Biochemist: What are the two sequences?

Structural biologist: The target, from homeodomain-interacting protein kinase 2 of Takifugu flavidus, is: MGRRGEERRGEEREERRGGEERRGNHDPLGSPEVLLGLPLTEAVDMWTLGCLAGMLHLGNRLFDGDNEFDVMRYIVELFGQPPNRMLDAGKKTKQYFKKSMCAWNRTWKLKTGYSRGGHLLLDSLDDILSAFPNKGSENPELSRFVNMLKKMLDLDPATRITPAQLLQHSFLTNTE

The starting design, a 64-residue minibinder, is: MKKKKKKSKEDVEIMLRVVLRYLFRIAEEEAKKLKKGNSDRLKEIRRILRRLADILQIVIEKIR

Structure prediction before any mutation:
Amino acid sequence: MGRRGEERRGEEREERRGGEERRGNHDPLGSPEVLLGLPLTEAVDMWTLGCLAGMLHLGNRLFDGDNEFDVMRYIVELFGQPPNRMLDAGKKTKQYFKKSMCAWNRTWKLKTGYSRGGHLLLDSLDDILSAFPNKGSENPELSRFVNMLKKMLDLDPATRITPAQLLQHSFLTNTE
Amino acid sequence: MKKKKKKSKEDVEIMLRVVLRYLFRIAEEEAKKLKKGNSDRLKEIRRILRRLADILQIVIEKIR
């Protein structure tokens, strides 16, 4: 509340965190490169497709955050941190990460202490997908699906699976 | 290399992103209606993804 003071013209940016602005005004499908403010390629569409596939399977969004920081936090909790190459180049990296103050290790670290939501503390996509009644470890089809999802949700757009490669993935092919 | 019509290419890429986000919202609404007891979700997901990946590949080839 105290920040609404002198933000007028030319500050349409700041309202995003002032008051109780529209909560749904963030990009819930934002890939790491979008969130970090990096140049975009066709790979962003594969990220969107991965989010779609995960949502269709789970019945809920994978990264259901109320703001961009929570979305990035969920991504990091599930997949780990984006490569330092991306963090170093991102125009918006400092919104989510800070450099370590350790003299020997000046790497990026996710900012802490903001949300205390009661979400599940899952270490990997496998843990999330196997939390449903049908155990994935005994279902080869589910294992192929999870493998595919991990490749579609590769944090690095340069190594993310392409549509041509995806069409040849064992989950999509008509195999055994 | 050649000078592609960069503006036209960007327009197609932007349109594709918009369409995919629209499809996501539709799928989300439908998934809410079919939350319970759908044992063939993976088969349905396979069909949807195969189609969408095919479309993505076609669009990418057109804009190269």
């Amino acid at each position: 509340m105290g920040r609404r003071g002198e933000e007028r013209r030319g500050e349409e940016r700041e309202e995003r965190r002032g008051g109780e602005e529209r909560r749904g005004n963030h990009d819930p499908l934002g890939s790491p490169e979008v969130l970090l403010g990096l140049p975009l390629t066709e790979a962003v569409d594969m990220w969107t497709l991965g989010c779609l596939a995960g949502m269709l399977h789970l019945g809920n969004r994978l990264f259901d955050g109320d703001n961009e920081f929570d979305v990035m936090r969920y991504i990091v909790e599930l997949f780990g941190q984006p490569p330092n190459r991306m963090l170093d180049a991102g125009k918006k990296t400092k919104q989510y990460f800070k450099k370590s103050m350790c003299a020997w290790n000046r790497t990026w670290k996710l900012k802490t202490g903001y949300s205390r939501g009661g979400h599940l503390l899952l270490d990997s996509l496998d843990d999330i997908l196997s939390a449903f009644p049908n155990k994935g470890s005994e279902n080869p089809e589910l294992s192929r699906f999870v493998n595919m999802l991990k490749k579609m949700l590769d944090l690095d757009p340069a190594t993310r699976i392409t549509p041509a490669q995806l069409l040849q993935h064992s989950f999509l092919t008509n195999t055994e | 290399m050649k000078k592609k019509k960069k503006k036209s290419k960007e327009d197609v890429e932007i349109m594709l992103r918009v369409v995919l986000r629209y499809l996501f919202r539709i799928a989300e609404e439908e998934a809410k209606k079919l939350k319970k007891g759908n044992s063939d979700r993976l088969k349905e997901i396979r069909r949807i993804l195969r189609r969408l990946a095919d479309i993505l590949q076609i669009v990418i080839e057109k804009i190269r």

Biochemist: Where does the binder sit?

Structural biologist: Its two helices cover a largely helical site. The second lays Leu42, Ile45 and Leu49 on a hydrophobic surface that includes the target's Ala53, Leu56, Phe145 and Met148. The first rests Phe24 against the target's Leu52 and Met55. Around the edge, the binder's Arg21, Glu28 and Arg46 form salt bridges with the target's Asp27, Arg61 and Glu141, respectively. These structures, and every gain, loss or tie we discuss, are computational estimates rather than measurements.

Biochemist: How does L20F/K35Y/I60V fare?

Structural biologist: It is far inferior by the score to the parent sequence, meaning the best design so far. The binder's Leu20 originally touches the target's Asp45, Ile60 meets the target's Glu42 and Pro163, and Lys35 lies in a peripheral loop. The candidate has no reliable placement, so crowding by phenylalanine is only a guess.

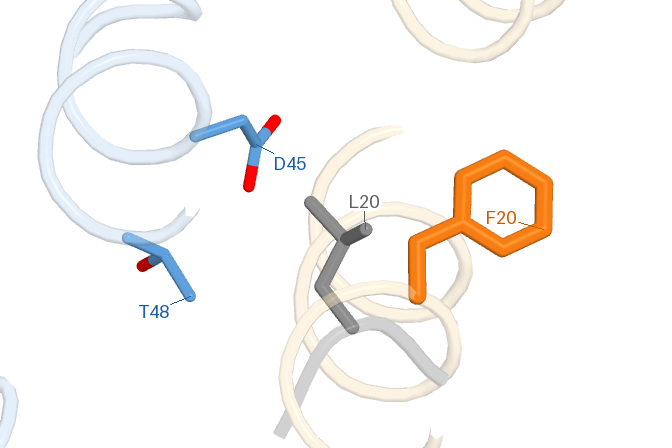
L20F near the target's Asp45 and Thr48, overlaid on the parent's pose, with the old side chain gray, the new one orange and target residues blue. In every panel, a dashed line is a polar contact in that particular model; the description keeps to bonds found in a majority of the models.

Biochemist: What about L42M/L49Y/L56D?

Structural biologist: The modelled interaction gets much weaker, and the pose is uncertain. All three leucines pack against the target in the parent. Aspartate at binder position 56 could be repelled by the target's Asp45, and tyrosine may fit poorly near the target's Met148, but the effects cannot be separated.

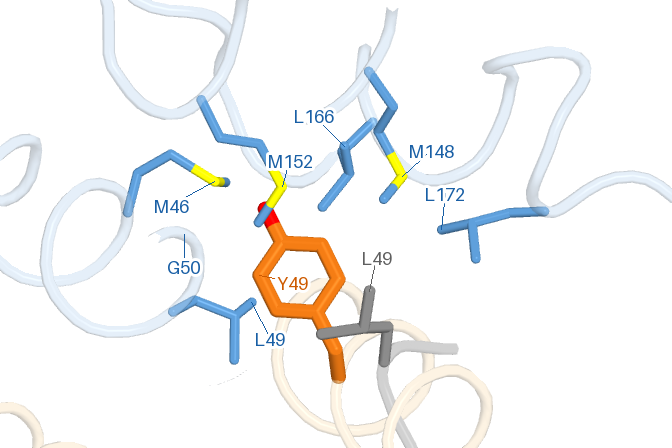
L49Y overlaid on the parent's pose, near the target's Leu49, Met148 and Met152.

Biochemist: And K9Q?

Structural biologist: The score is essentially unchanged, so the parent stays. Neither lysine nor glutamine at this first-helix position makes lasting contact with the target.

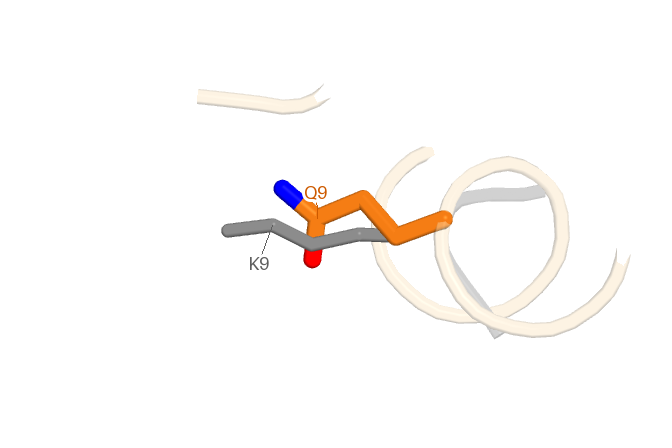
K9Q, with no target residue close enough to draw.

Biochemist: What comes of L16I/A31E/A53I?

Structural biologist: This candidate is far inferior by the score. The binder's residue 16 moves from the target's Asp45 to Thr41 and Val44, and Glu31 brings a charge against the target's Leu56. Ile53 adds the target's Leu166 to alanine's contact with Leu167. Meanwhile, the binder's Arg21 and Phe24 leave the target's Leu29, suggesting that the added bulk disturbs the fit.

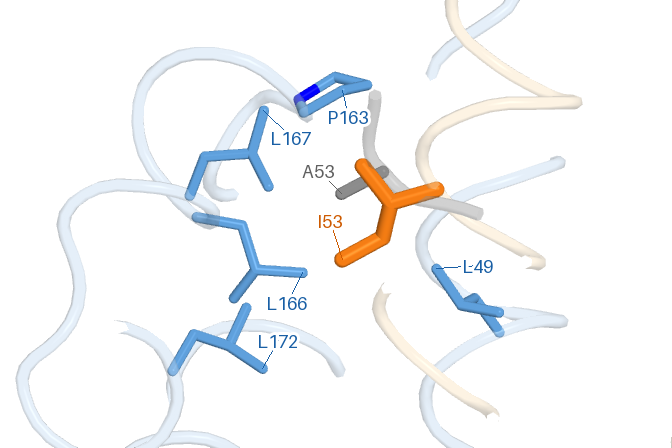
A53I beside the target's Pro163, Leu166 and Leu167.

Biochemist: How about E13R/L42K/L49F?

Structural biologist: The modelled interaction weakens greatly, with no dependable pose. Arg13 would replace an acid near the target's Glu42, but Lys42 would put a charge where leucine meets the target's Leu142, Phe145 and Phe171. Burying that charge could be costly, as could enlarging the binder's Leu49.

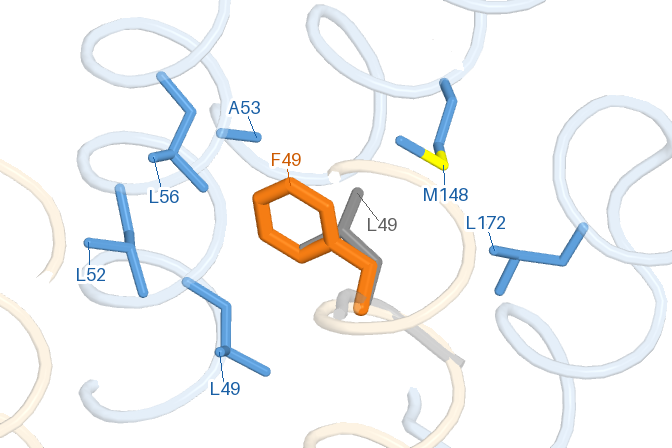
L49F near the target's Leu49, Ala53 and Met148.

Biochemist: What does I60Q do?

Structural biologist: It roughly ties by the score and is not kept. Glutamine gives up isoleucine's contact with the target's Pro163 but hydrogen-bonds to the target's Asp45 and Glu42 backbone. The binder's Gln57 also loses its hydrogen bond to the target's Ala164 backbone, so gains and losses may cancel.

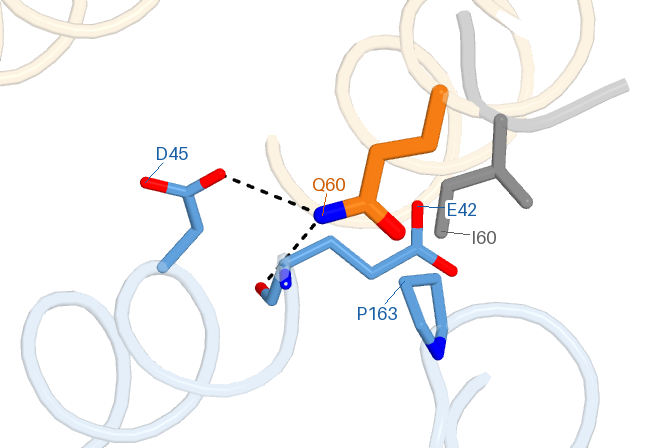
I60Q with the target's Glu42, Asp45 and Pro163.

Biochemist: And R21K/R46F/D54R?

Structural biologist: By the score, it is far inferior. Lys21 loses arginine's salt bridge to the target's Asp27. Phe46 still packs against the target's Phe171 and Leu172, but the Glu141 salt bridge and Phe171 backbone hydrogen bond disappear. Arg54 lies against the target's Leu167, and the binder's Arg17 gains a salt bridge to the target's Asp45, apparently too little compensation.

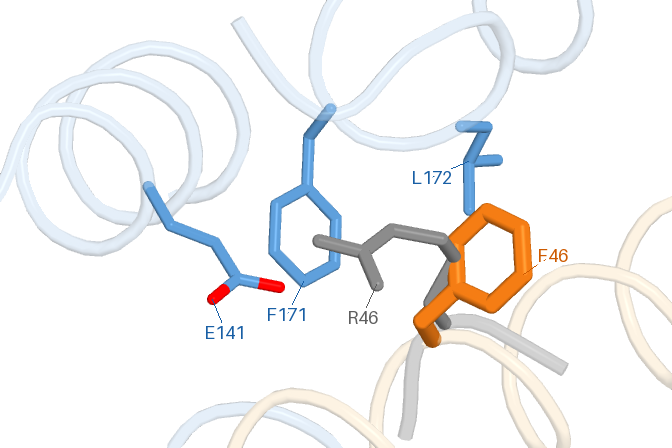
R46F beside the target's Glu141, Phe171 and Leu172.

Biochemist: Where does R17K/R21E/R46H land?

Structural biologist: The modelled interaction gets weaker. Lys17 loses contact with the target's Val44, and Glu21 cannot pair with the target's Asp27. His46 hydrogen-bonds to the backbone of the target's Phe171 and Leu172 but lacks the Glu141 salt bridge. Both candidates that replace Arg21 and Arg46 suggest these bridges matter, though neither isolates one.

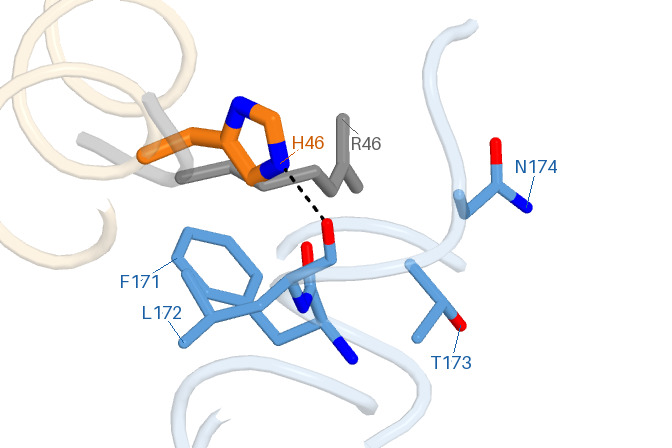
R46H near the target's Phe171 and Leu172, with the old binder overlaid on the new pose.

Biochemist: What happens with V19I/I45V/L56I?

Structural biologist: It is superior by the score and becomes the parent sequence. Binder position 19 has no persistent target contact either way. Val45 keeps the target's Leu56 and trades His57 and Phe145 for Ala53. Ile56 retains the target's Pro163 while leaving Asp45, and the binder's Ile60 comes off Pro163. These side chains may fit more comfortably, but the contacts do not clearly explain the gain or credit any one edit.

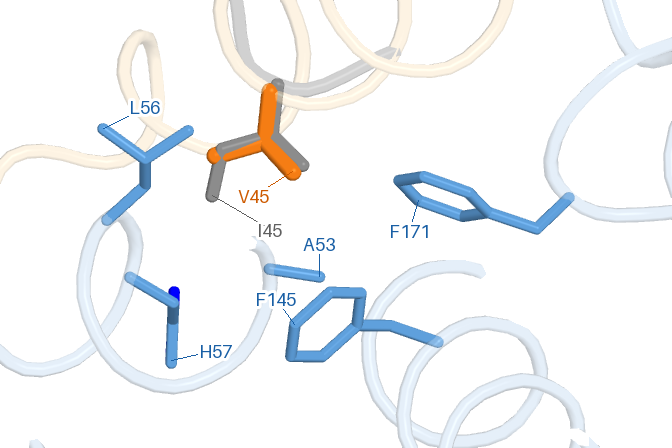
I45V among the target's Ala53, Leu56, His57 and Phe145.

Biochemist: How does E13A compare?

Structural biologist: The modelled interaction holds about level, so the edit is dropped. Alanine removes a negative charge near the target's Glu42 and makes no stable contact itself. That repulsion probably costs little.

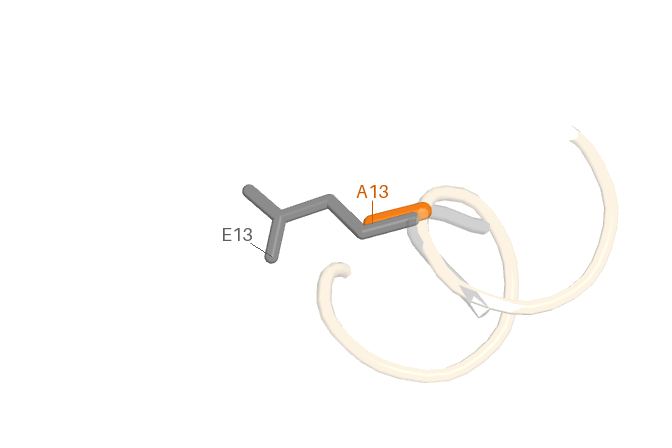
E13A, with the old binder overlaid on the new pose and no target residue near enough to draw.

Biochemist: And I60Q on this parent sequence?

Structural biologist: The modelled interaction gets stronger, and the edit is carried forward. Glutamine's amide again hydrogen-bonds to the target's Asp45 and Glu42 backbone, suiting this acidic patch. Here the binder's Ile60 has already lost the target's Pro163, so replacing it may sacrifice less. An edit's value can depend on its neighbours.

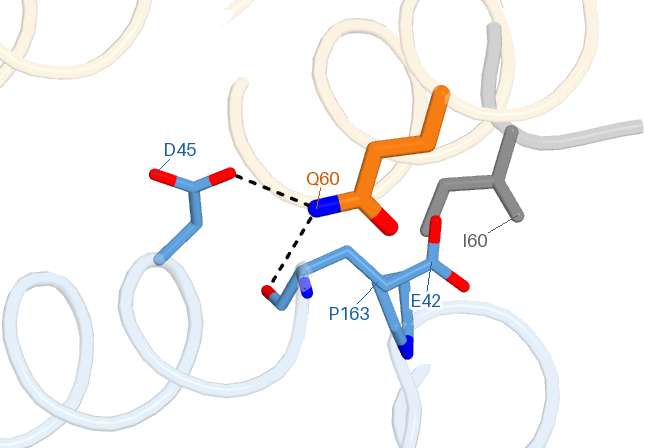
I60Q with the target's Glu42, Asp45 and Pro163.

Biochemist: What about S39G/I48V/Q57M?

Structural biologist: That candidate is inferior by the score. Gly39 loses a glancing contact with the target's Glu138, Val48 stays on the target's Leu56, and Met57 spreads from the target's Ala164 onto Pro163 and Leu167. However, the binder's Arg21 loses its salt bridge, and glycine may loosen the second helix.

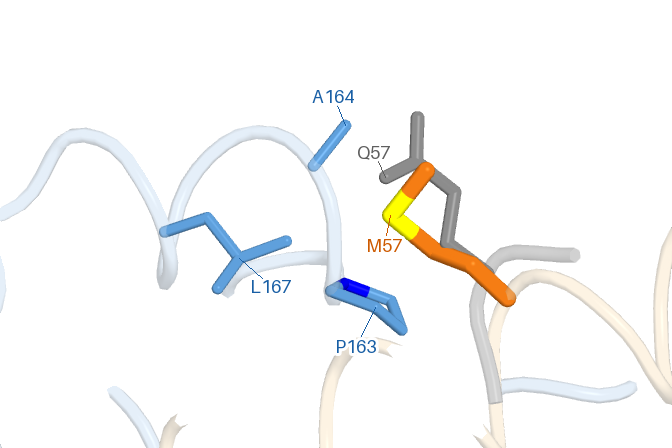
Q57M against the target's Pro163, Ala164 and Leu167.

Biochemist: And R41P?

Structural biologist: The modelled interaction weakens. Arginine only brushes the target's Leu56, His57 and Gly59, and proline loses even that. Lacking a backbone NH, proline may also distort the helix just before the binder's Leu42.

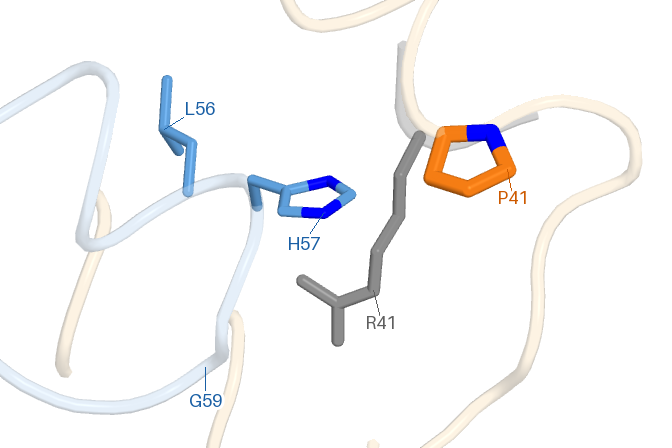
R41P near the target's Leu56, His57 and Gly59.

Biochemist: How does A31L/L34I/A53L do?

Structural biologist: It is far inferior by the score. Leu31 goes from alanine's light touch to packing on the target's Met55 and Leu56, while loop position 34 stays clear of the target. Leu53 reaches beyond the target's Leu167 to Leu49, Pro163 and Leu166, but the binder's Ile56 loses Pro163. The larger residues may be wedging the surfaces apart.

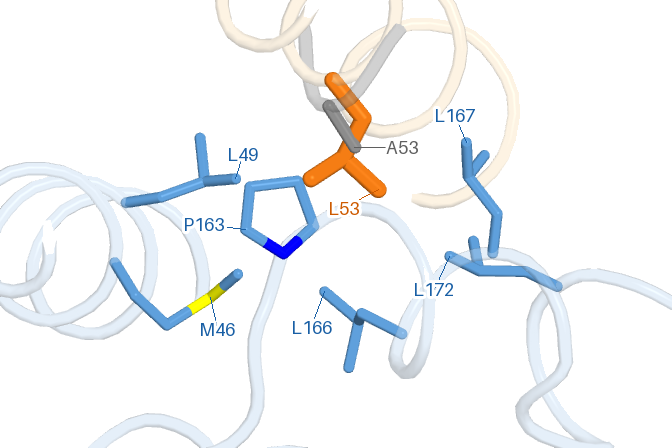
A53L among the target's Leu49, Pro163, Leu166 and Leu167.

Biochemist: What does A53L do alone?

Structural biologist: The modelled interaction gets much weaker, so this edit suffices for a large loss. Leucine makes the same added contacts, while the binder's Ile56 and Gln57 leave the target's Pro163 and Ala164, respectively. I infer that alanine lets the helix sit close, which also fits the candidate containing A53I.

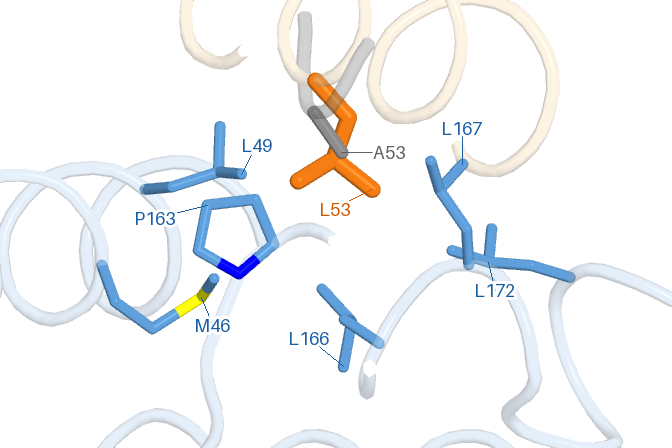
A53L alone, facing the target's Leu49, Pro163, Leu166 and Leu167.

Biochemist: And L20Y/K43R/L49F?

Structural biologist: The score puts it far below the parent sequence. Tyr20 adds a hydrogen bond to the target's Asp45, while Arg43 loses lysine's contact with the target's Glu176. Phe49 gives up the target's Met148 and reaches Leu52, Leu56 and Met152. The rings may be too bulky, although neither appears as a lone edit.

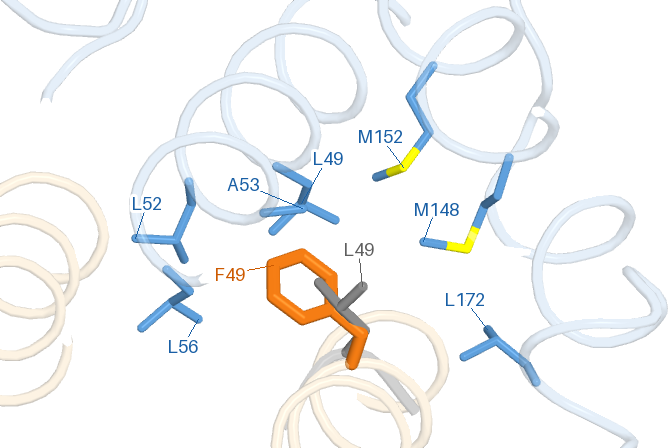
L49F among the target's Leu52, Leu56, Met148 and Met152.

Biochemist: What about L16T?

Structural biologist: It is inferior by the score. Leucine packs against the target's Asp45, whereas the shorter threonine hardly reaches it. Threonine also favors helices less, which may contribute.

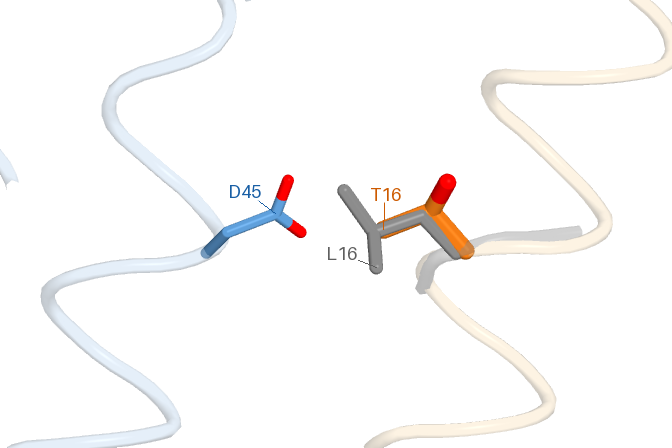
L16T beside the target's Asp45.

Biochemist: Which design comes out best overall?

Structural biologist: The one carrying V19I/I45V/L56I/I60Q, which is superior to the start by the score and has a confidently predicted interface: MKKKKKKSKEDVEIMLRVILRYLFRIAEEEAKKLKKGNSDRLKEVRRILRRLADIIQIVQEKIR

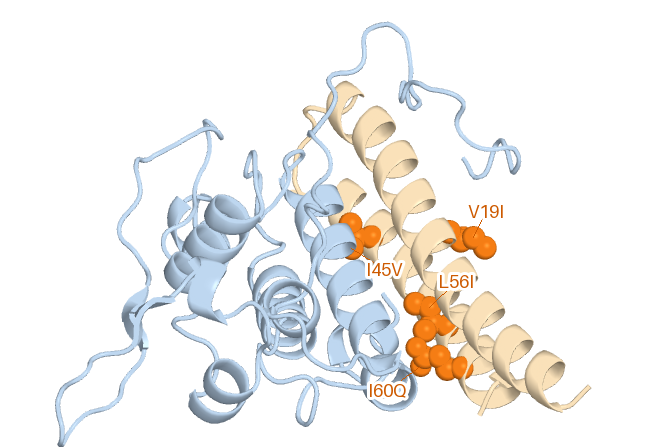
The final complex, with the target pale blue, the binder pale orange and side chains that differ from the start as orange spheres.

Biochemist: So what does this target want from a binder?

Structural biologist: The predictions favor closely fitted aliphatic side chains along the binder's second helix: Leu42, Val45, Ile48, Leu49, Leu52 and Ile56, with a small alanine at 53. On the first helix, they favor keeping Leu16, Leu20 and Phe24. At the rim, Arg21, Glu28 and Arg46 supply complementary charges, and Gln60 offers hydrogen bonds to the target's Glu42 and Asp45, helping once V19I/I45V/L56I is present.

The clearest things to avoid in the binder are leucine at 53, proline at 41 and threonine at 16. Combined edits also argue, less directly, against aromatic rings at 20 or 49, charges at 42 or 56, and losing the rim's salt bridges.